# Designing a minibinder against a Sphingomonas virulence-associated protein

The starting design is a 70-residue minibinder that rests two helices and their connecting loop against the strands and loops of a virulence-associated protein from Sphingomonas. The target sequence may represent just one domain of that protein.

Target sequence: MTTDTQTVEPGRQAADLQQLFDGKVPQQVLESARAHLESRPLVAGSSGDATLIITGGITGQLQCVVDDGPTFLGHFWGGGPASRSPGSIHTDDPERLYSQSTSFMLVATPVYVSLIFLDDSGNALGSFQGRAIGTISGSYGGTGSWS

Starting design: QLEEMIREFLERMKKLAEKGYSEETLILTFYMFKGFMTDDLRRRGYPPEEIEELFREAYEELEEIIKRRQ

Modelled complex:
């Protein structure tokens, strides 16, 4: 029996986030991001289709393109994967997400990619969740904004 | 390449400071940068002592950015 990566459980995503980011961000940032991930699948219809494009390099670049919506342009540090991942945007408050995001946390695994958008205080405003294509595990962070 | 990354980070911090972001937020962003870059540098074989010195110097530059705003 094969499980589709679109059904990756929120608890697994939160545990992966904890493992990858423990000691790399303040505790409150990690707790906010985990709370977002764990609450996400309980709210039907809070998502929209999107595509995440990561170009990689010395300092990587990414774009999260929401279908019929805005585009997040971000930069991350420390090198990173190159990929193109179809997926979805999840948020309780699209206005805050699109107007107040200034940074992000990125998890890339062989199975899924998760991009969590943060405001200037490190509060999770929403996320992109998608299927990984081609790159191996990593955790990354950076800055960016929607336009 | 490493110096270029630090420069780009600090330029981003200058822009956030100009937008009025708090000192606490700028320092939080620095710690995120340090954490993620440390992983990359360790994978590339940099000694921990060099990594710490690099980010200590970067933090001093961040403090100057914050100070100039005020």
């Amino acid at each position: 029996m094969t499980t589709d990566t679109q059904t990756v459980e929120p608890g697994r995503q939160a545990a992966d986030l904890q493992q990858l980011f423990d000691g790399k961000v303040p505790q409150q940032v990690l707790e906010s991001a985990r709370a977002h991930l764990e609450s996400r699948p309980l709210v039907a219809g809070s998502s929209g289709d999107a595509t995440l494009i990561i170009t990689g390099g010395i300092t990587g670049q990414l774009q999260c393109v929401v279908d019929d919506g805005p585009t997040f342009l971000g930069h991350f540090w420390g090198g990173g994967p190159a990929s193109r991942s179809p997926g979805s945007i999840h948020t309780d408050d699209p206005e805050r997400l699109y107007s107040q995001s200034t940074s992000f946390m990125l998890v890339a695994t062989p199975v899924y990619v998760s991009l969590i958008f943060l405001d200037d205080s490190g509060n999770a405003l929403g996320s992109f969740q998608g299927r990984a294509i081609g790159t191996i595990s990593g955790s990354y962070g950076g800055t960016g904004s929607w336009s | 390449q490493l110096e270029e990354m630090i420069r780009e980070f600090l330029e981003r911090m200058k822009k956030l400071a100009e937008k009025g972001y708090s000192e606490e937020t700028l320092i939080l962003t620095f710690y995120m940068f340090k954490g993620f870059m440390t992983d990359d540098l360790r994978r590339r074989g940099y000694p921990p002592e060099e990594i710490e010195e690099l980010f200590r110097e970067a933090y001093e530059e961040l403090e100057e950015i914050i100070k100039r705003r005020q």

From helix 1, binder Met5 touches target Ile58, while Glu8 and Arg12 hydrogen-bond to target Thr59 and Thr143, respectively. Binder Phe9, Phe33 and Met37 gather around target Trp77, and the loop residue Tyr21 lies against target Thr102.

Along helix 2, binder Thr25 hydrogen-bonds to the backbone of target Asp120, Thr29 meets target Thr143, and Met32 meets target Val25. Binder Phe36 sits among target Phe21, Lys24, Tyr140 and Gly141, and Asp39 forms a salt bridge with the same lysine.

All structures and binding outcomes here are computational predictions, not experimental measurements. Each variant adds swaps to the reference, meaning the best design so far, and is compared with it.

## 1. p.Tyr21Lys/p.Phe33Val

This variant ranks lower than the starting design, which remains the reference. The model cannot place it reliably on the target, so its new contacts are unknown. The swaps remove two binder rings, Tyr21 against target Thr102 and Phe33 against target Trp77. Valine may be too short to cover the tryptophan as phenylalanine does, but the two effects cannot be separated.

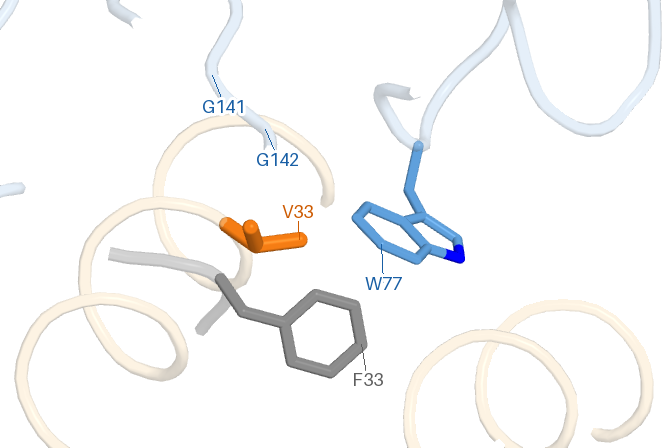
The p.Phe33Val swap near target Trp77, Gly141 and Gly142, with the old side chain gray, the new one orange and target residues blue. The close-ups each come from a single predicted structure, whose polar contacts are dashed; some don't hold up in repeat predictions, and the text doesn't count them.

## 2. p.Thr25Asp/p.Phe33Ile

The calculation disfavors this pair, and the reference is unchanged. Again, no dependable binding position emerges. Binder Thr25 hydrogen-bonds to the backbone of target Asp120 in the reference, so an aspartate there could bring two negative charges together. Isoleucine at binder position 33 stays hydrophobic but offers target Trp77 no flat ring. Either change could be responsible.

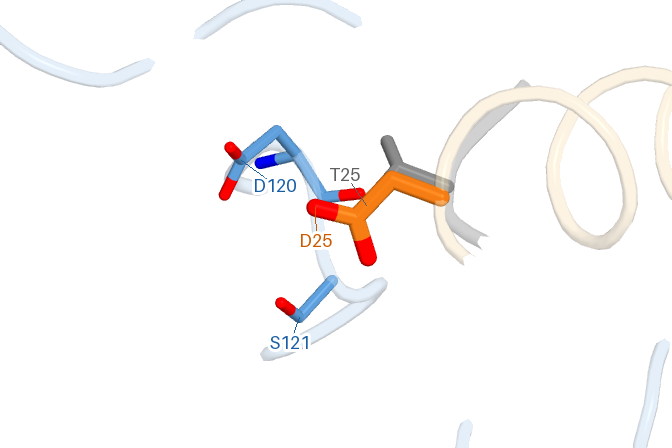
The p.Thr25Asp swap beside target Asp120 and Ser121, with the variant overlaid on the earlier design's pose.

## 3. p.Lys14Glu/p.Thr29Ala

The result is a much better predicted binder, and it becomes the reference. Binder position 14, in helix 1, has no steady target contact as either lysine or glutamate. In helix 2, Thr29 presses against target Thr143, whereas Ala29 only grazes it.

Nearby, binder Thr25 gives up its bond to the target Asp120 backbone and instead touches and hydrogen-bonds to target Thr102. Binder Met5 loses target Ile58. The smaller residue at 29 may let helix 2 settle more comfortably, although the charge reversal at 14 could also contribute.

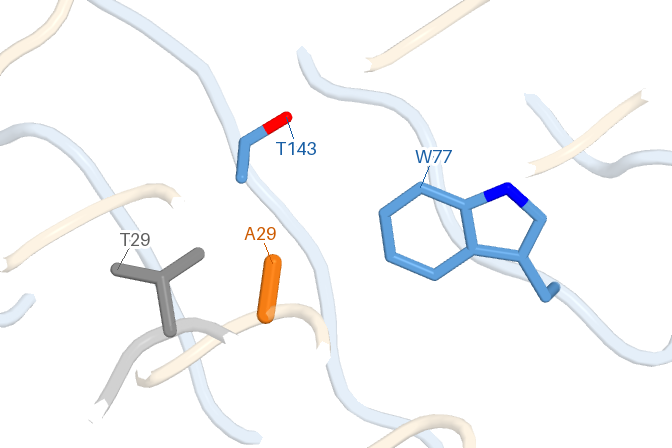
The p.Thr29Ala swap with target Trp77 and Thr143.

## 4. p.Phe9Met/p.Tyr21Asn

These swaps rank far lower and are dropped. Binder Met9 still meets target Trp77, but with a flexible chain in place of a ring. In the loop, Tyr21 lightly contacts target Thr102, Gly144 and Ser145, and the shorter Asn21 keeps only the first of these. Binder Leu28 shifts from target Val25 to Pro26. Poorer coverage of the tryptophan is one plausible cost, and the loop's reduced reach is another.

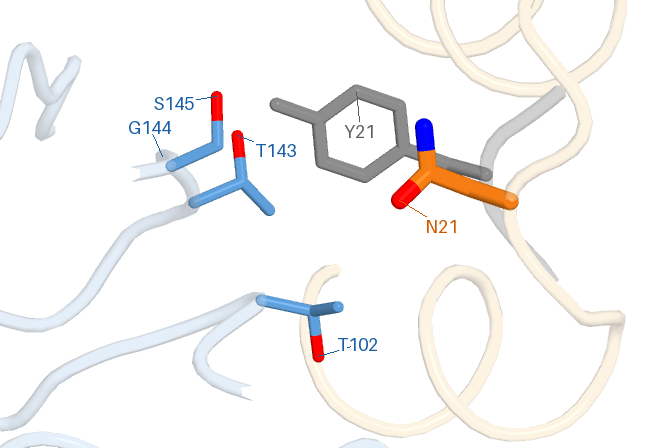
The p.Tyr21Asn swap near target Thr102, Thr143, Gly144 and Ser145.

## 5. p.Arg12Glu/p.Phe36Glu

The calculation strongly disfavors this variant, so neither swap is kept. Binder position 12 moves from target His75 to Trp77. Binder Phe36, which nestles among target Phe21, Lys24, Ser139 and Tyr140, becomes a glutamate that forms a salt bridge with Lys24 and a hydrogen bond with Ser139. The new polar links probably cannot repay the lost aromatic contact, especially since a partly buried carboxylate must shed water.

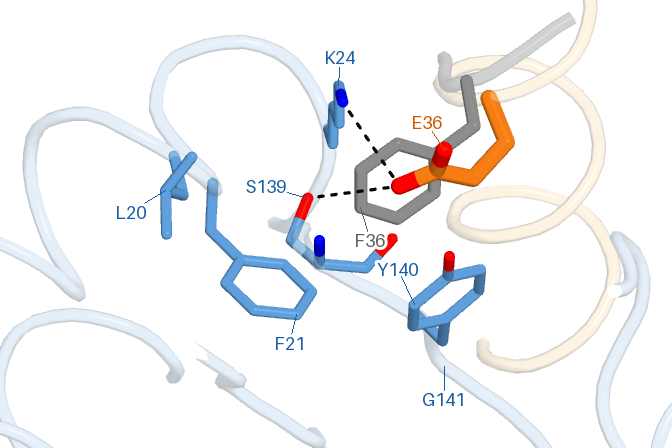
The p.Phe36Glu swap among target Leu20, Phe21, Lys24, Ser139, Tyr140 and Gly141.

## 6. p.Met5Ile/p.Arg12Glu/p.Met37Gln

This combination ranks higher, and all three swaps enter the reference. Binder Met5 has no steady partner beforehand, while Ile5 lies against target Trp77. Glu12 again trades target His75 for Trp77. In helix 2, Gln37 brushes target Trp77 and Gly78, where Met37 no longer had a steady contact. Binder Ser22 loses a hydrogen bond to target Asp120.

More contact around the tryptophan may explain the gain, though no single swap can be credited. Because Glu12 is tolerated here, the loss of binder Phe36 looks like the main problem in variant 5.

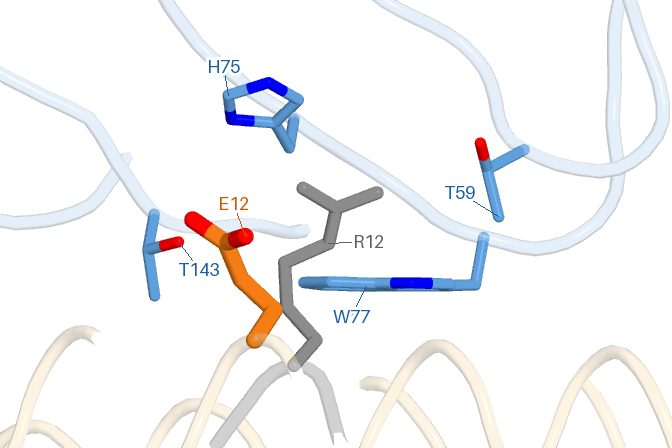
The p.Arg12Glu swap with target Thr59, His75, Trp77 and Thr143.

## 7. p.Ala29Glu/p.Phe33Tyr

A far poorer predicted binder results, and the reference stands. Where binder Ala29 only skims target Thr143, Glu29 pushes against target Trp77, Gly142 and Thr143, hydrogen-bonding to Ser103 and the Thr143 backbone. Binder Tyr33 keeps the contact with target Trp77.

Meanwhile, binder Tyr21 loses its bond to the target Gly144 backbone, and Ser22 and Thr25 lose close contact with target Asp120 and Thr102, respectively. This suggests that the large, charged side chain wedges the loop end of the interface apart. The added hydroxyl at 33 may also fit badly.

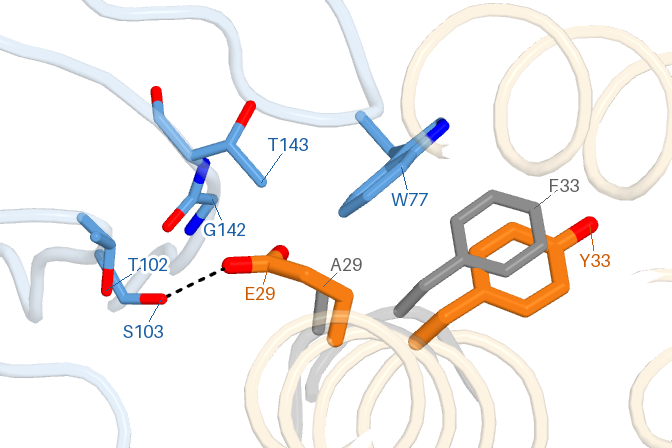
The p.Ala29Glu/p.Phe33Tyr swaps near target Trp77, Thr102, Ser103, Gly142 and Thr143.

## 8. p.Thr25Gly/p.Met32Asn/p.Phe33Leu

This variant ranks far below the reference and is set aside. Its placement is too uncertain to read contacts from. Three helix 2 side chains change at once: Thr25, which bonds to target Thr102; Met32, which covers target Val25 and Gly141; and Phe33, which meets target Trp77. Less hydrophobic contact is a likely cause, and glycine and asparagine may also weaken the helix.

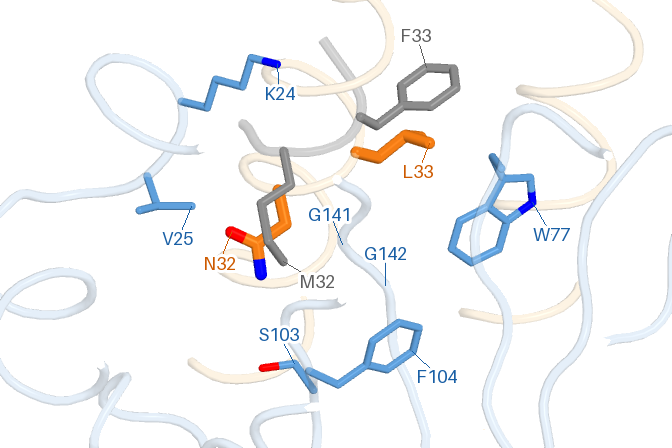
The p.Met32Asn/p.Phe33Leu swaps with target Lys24, Val25, Trp77, Ser103, Phe104, Gly141 and Gly142.

## 9. p.Ile5Thr/p.Met13His

The pair is heavily disfavored by the calculation and is not retained. Binder Ile5 sits firmly against target Trp77, while Thr5 makes only glancing contact with it and with target Ile58. Binder His13 touches the tryptophan, as Met13 does. Both swaps make this face of helix 1 more polar, which probably suits the broad indole ring less well.

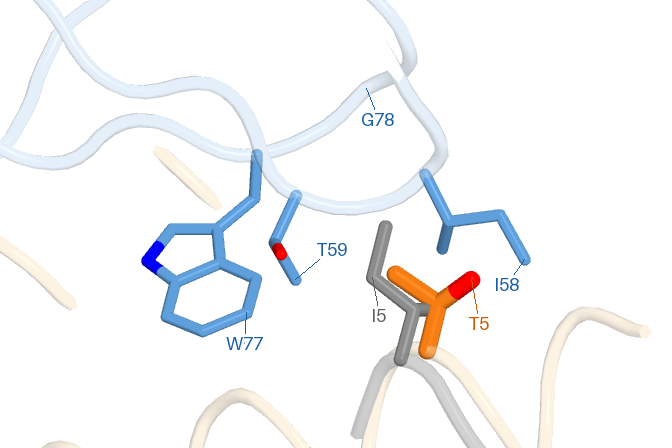
The p.Ile5Thr swap beside target Ile58, Thr59, Trp77 and Gly78.

## 10. p.Ala29Ser/p.Phe36His

Predicted binding is much poorer, leaving the reference in place. Binder Ser29 lightly touches target Gly142 and Thr143, a small change from alanine. Binder His36 keeps target Tyr140, reaches Gly78 and bonds to the Ser139 backbone, but lets go of Phe21 and Lys24.

Binder Ser22 regains its bond to target Asp120, while Tyr21 and Met32 lose their bonds to the backbones of target Gly144 and Lys24. As in variant 5, a polar residue at 36 seems a weak substitute for phenylalanine, although the serine may share the cost.

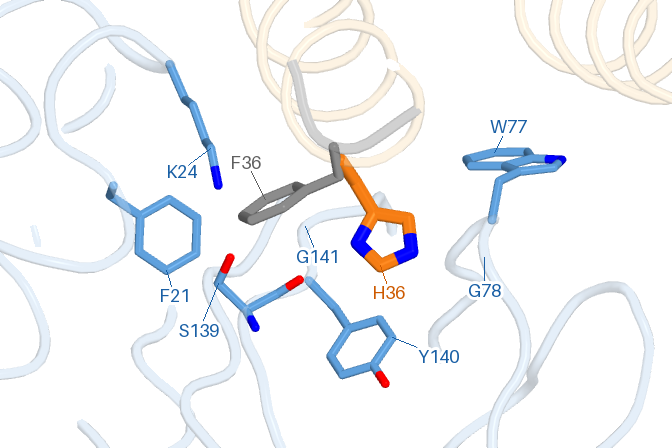
The p.Phe36His swap among target Phe21, Lys24, Trp77, Gly78, Ser139, Tyr140 and Gly141.

## 11. p.Glu12His/p.Tyr31Arg

The calculation favors this variant, making it the new reference. Binder His12 contacts both target His75 and Trp77, whereas Glu12 reaches only the tryptophan. In helix 2, Tyr31 hardly meets target Lys24, but Arg31 lies against target Pro26. Binder Met32 loses its backbone hydrogen bond to target Lys24.

A ring that spans two aromatic neighbors could help, as could a long side chain that reaches the proline. Neither swap is tested alone.

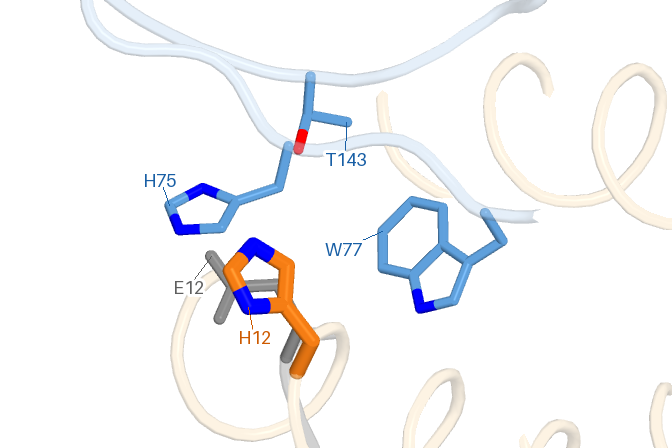
The p.Glu12His swap with target His75, Trp77 and Thr143.

## 12. p.Glu8Ala/p.Tyr21Lys/p.Glu24Arg

These three swaps rank much lower and are discarded. Binder position 8 stays in faint contact with target Thr59 and Trp77. Binder Lys21 merely brushes target Ser145, giving up the tyrosine's contact with Thr102 and its bond to the Gly144 backbone. Binder Arg24 forms a salt bridge with target Asp120 and a hydrogen bond with Ser121, where Glu24 only grazed the aspartate.

Binder His12 and Ser22 gain bonds to target Thr143 and Asp120, but Thr25 loses its bond to target Thr102, and Leu28 slides from target Val25 to Pro26. The new polar links may come at the price of a poorer seat against target Thr102.

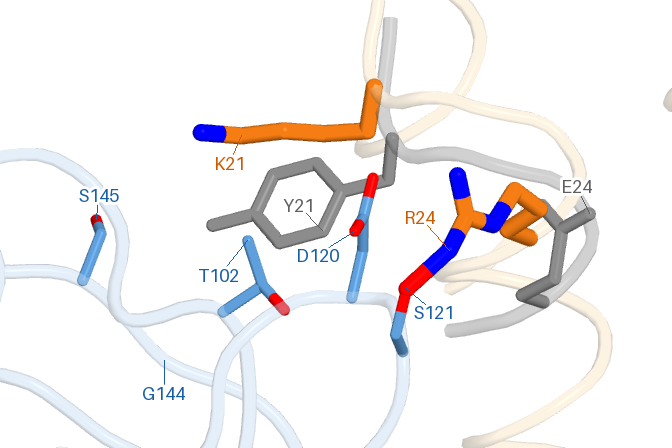
The p.Tyr21Lys/p.Glu24Arg swaps near target Thr102, Asp120, Ser121, Gly144 and Ser145.

## 13. p.Arg31Ala/p.Met32Ile

This is a far poorer predicted binder, so the reference holds. The model finds no convincing way to seat it. Alanine is presumably too short to reach target Pro26 as binder Arg31 does. Isoleucine branches close to the backbone and may not follow the path of binder Met32 across target Val25 and Gly141.

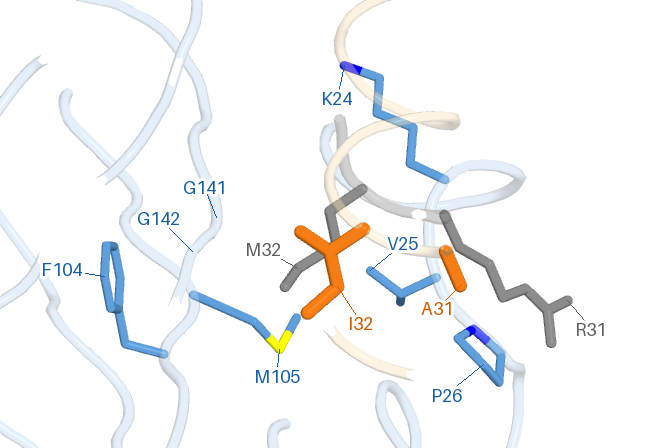
The p.Arg31Ala/p.Met32Ile swaps with target Lys24, Val25, Pro26, Phe104, Met105, Gly141 and Gly142.

## 14. p.Leu16Asp/p.Tyr21Lys

The variant ranks higher and takes over as the reference. In helix 1, binder Asp16 hydrogen-bonds to target Thr143, which Leu16 simply rests against. Binder Lys21 bonds to the backbones of both target Thr102 and Gly144, whereas the tyrosine bonds only to Gly144 and leans on Thr102. Binder Ser22 loses some contact with target Asp120.

Lysine at 21 also appears in variants 1 and 12, both disfavored, so its value seems to depend on the accompanying swaps. Here Asp16 might help position it, or might supply the gain itself.

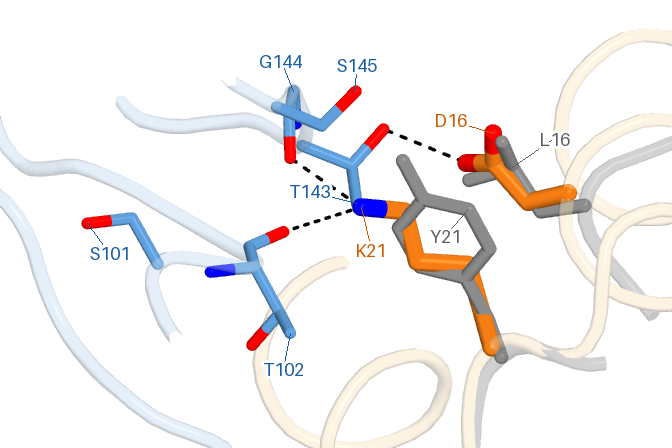
The p.Leu16Asp/p.Tyr21Lys swaps near target Ser101, Thr102, Thr143, Gly144 and Ser145.

## 15. p.Glu4Val/p.Arg31Tyr/p.Gly35Asp

The calculation strongly disfavors this set, and none of it is carried forward. Binder Val4 lacks the contact that Glu4 makes with target Ile58. Returning to Tyr31 exchanges target Pro26 for a slight touch on Lys24. Binder Asp35 lies closer against that lysine than Gly35 does but forms no salt bridge, and Met32 loses target Phe21. The added bulk at 35 may nudge helix 2 away, compounding the losses at 4 and 31.

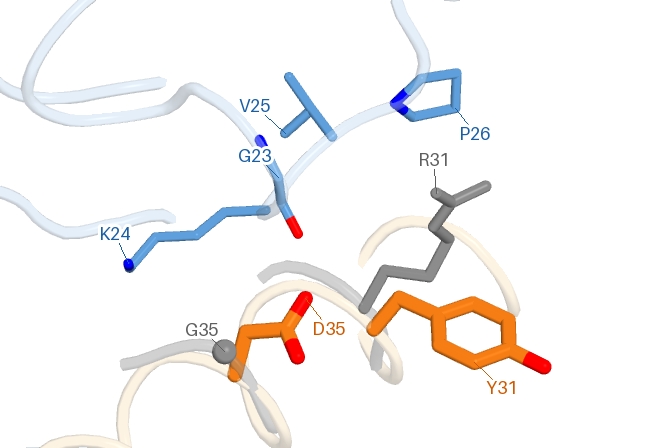
The p.Arg31Tyr/p.Gly35Asp swaps beside target Gly23, Lys24, Val25 and Pro26.

## 16. p.Arg31Trp/p.Met32Val

This pair ranks far lower and does not replace the reference. Despite its size, binder Trp31 only skims target Lys24, Val25 and Pro26. Binder Val32 keeps target Gly141 but loses the methionine's contacts with Phe21 and Val25. Binder Lys21 gains a further hydrogen bond to target Thr102. Together with variants 8 and 13, this suggests that position 32 needs a long, flexible hydrophobic chain, though it never changes alone.

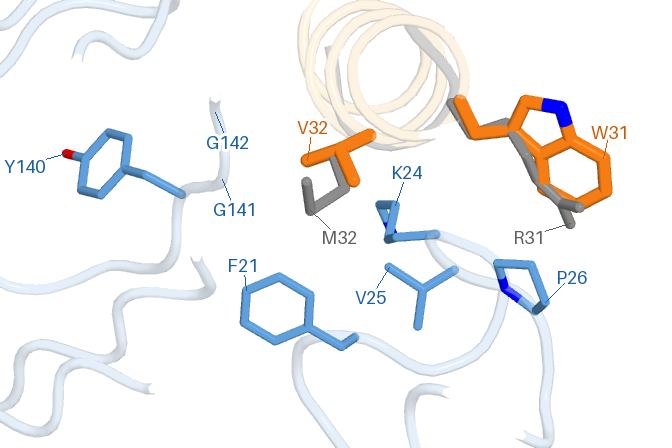
The p.Arg31Trp/p.Met32Val swaps among target Phe21, Lys24, Val25, Pro26, Tyr140, Gly141 and Gly142.

## The final design and what the target wants

Variant 14 is the best design overall. It ranks far higher than the start, and its interface is predicted with confidence. Relative to the starting design, it carries p.Met5Ile/p.Arg12His/p.Lys14Glu/p.Leu16Asp/p.Tyr21Lys/p.Thr29Ala/p.Tyr31Arg/p.Met37Gln.

Final design: QLEEIIREFLEHMEKDAEKGKSEETLILAFRMFKGFQTDDLRRRGYPPEEIEELFREAYEELEEIIKRRQ

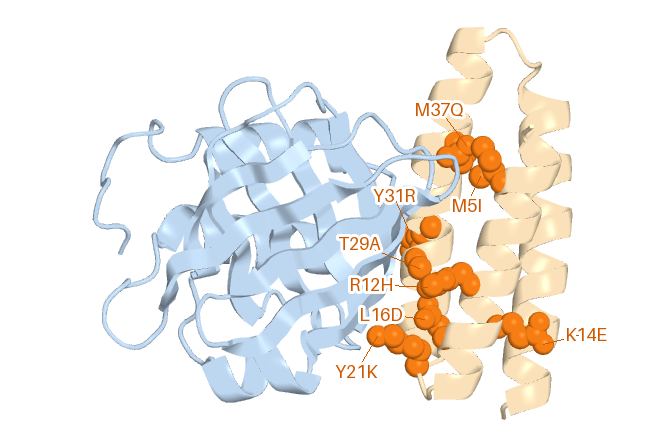
The final complex, with the target pale blue, the binder pale orange and side chains that differ from the start shown as orange spheres.

The predictions favor a largely hydrophobic collar around target Trp77, formed by binder Ile5, Phe9, Met13 and Phe33, with His12 extending to target His75. They also favor binder Met32 and Phe36 on the patch around target Phe21, Val25 and Tyr140. Between these contacts and the loop, a small alanine is preferred at binder position 29, facing target Thr143.

At the rim, the favored design uses polar side chains. Binder Asp16, Lys21, Ser22 and Thr25 hydrogen-bond to target Thr143, Gly144, Thr102 and Asp120. Binder Arg31 reaches target Pro26, and Asp39 pairs with target Lys24.

The calculation disfavors variants that replace binder Phe33, shorten or branch Met32, make position 36 polar or enlarge Ala29. Since the swaps always come in groups, these preferences are inferences. In these predictions, extra hydrogen bonds and salt bridges do not make up for disturbing the close hydrophobic fit.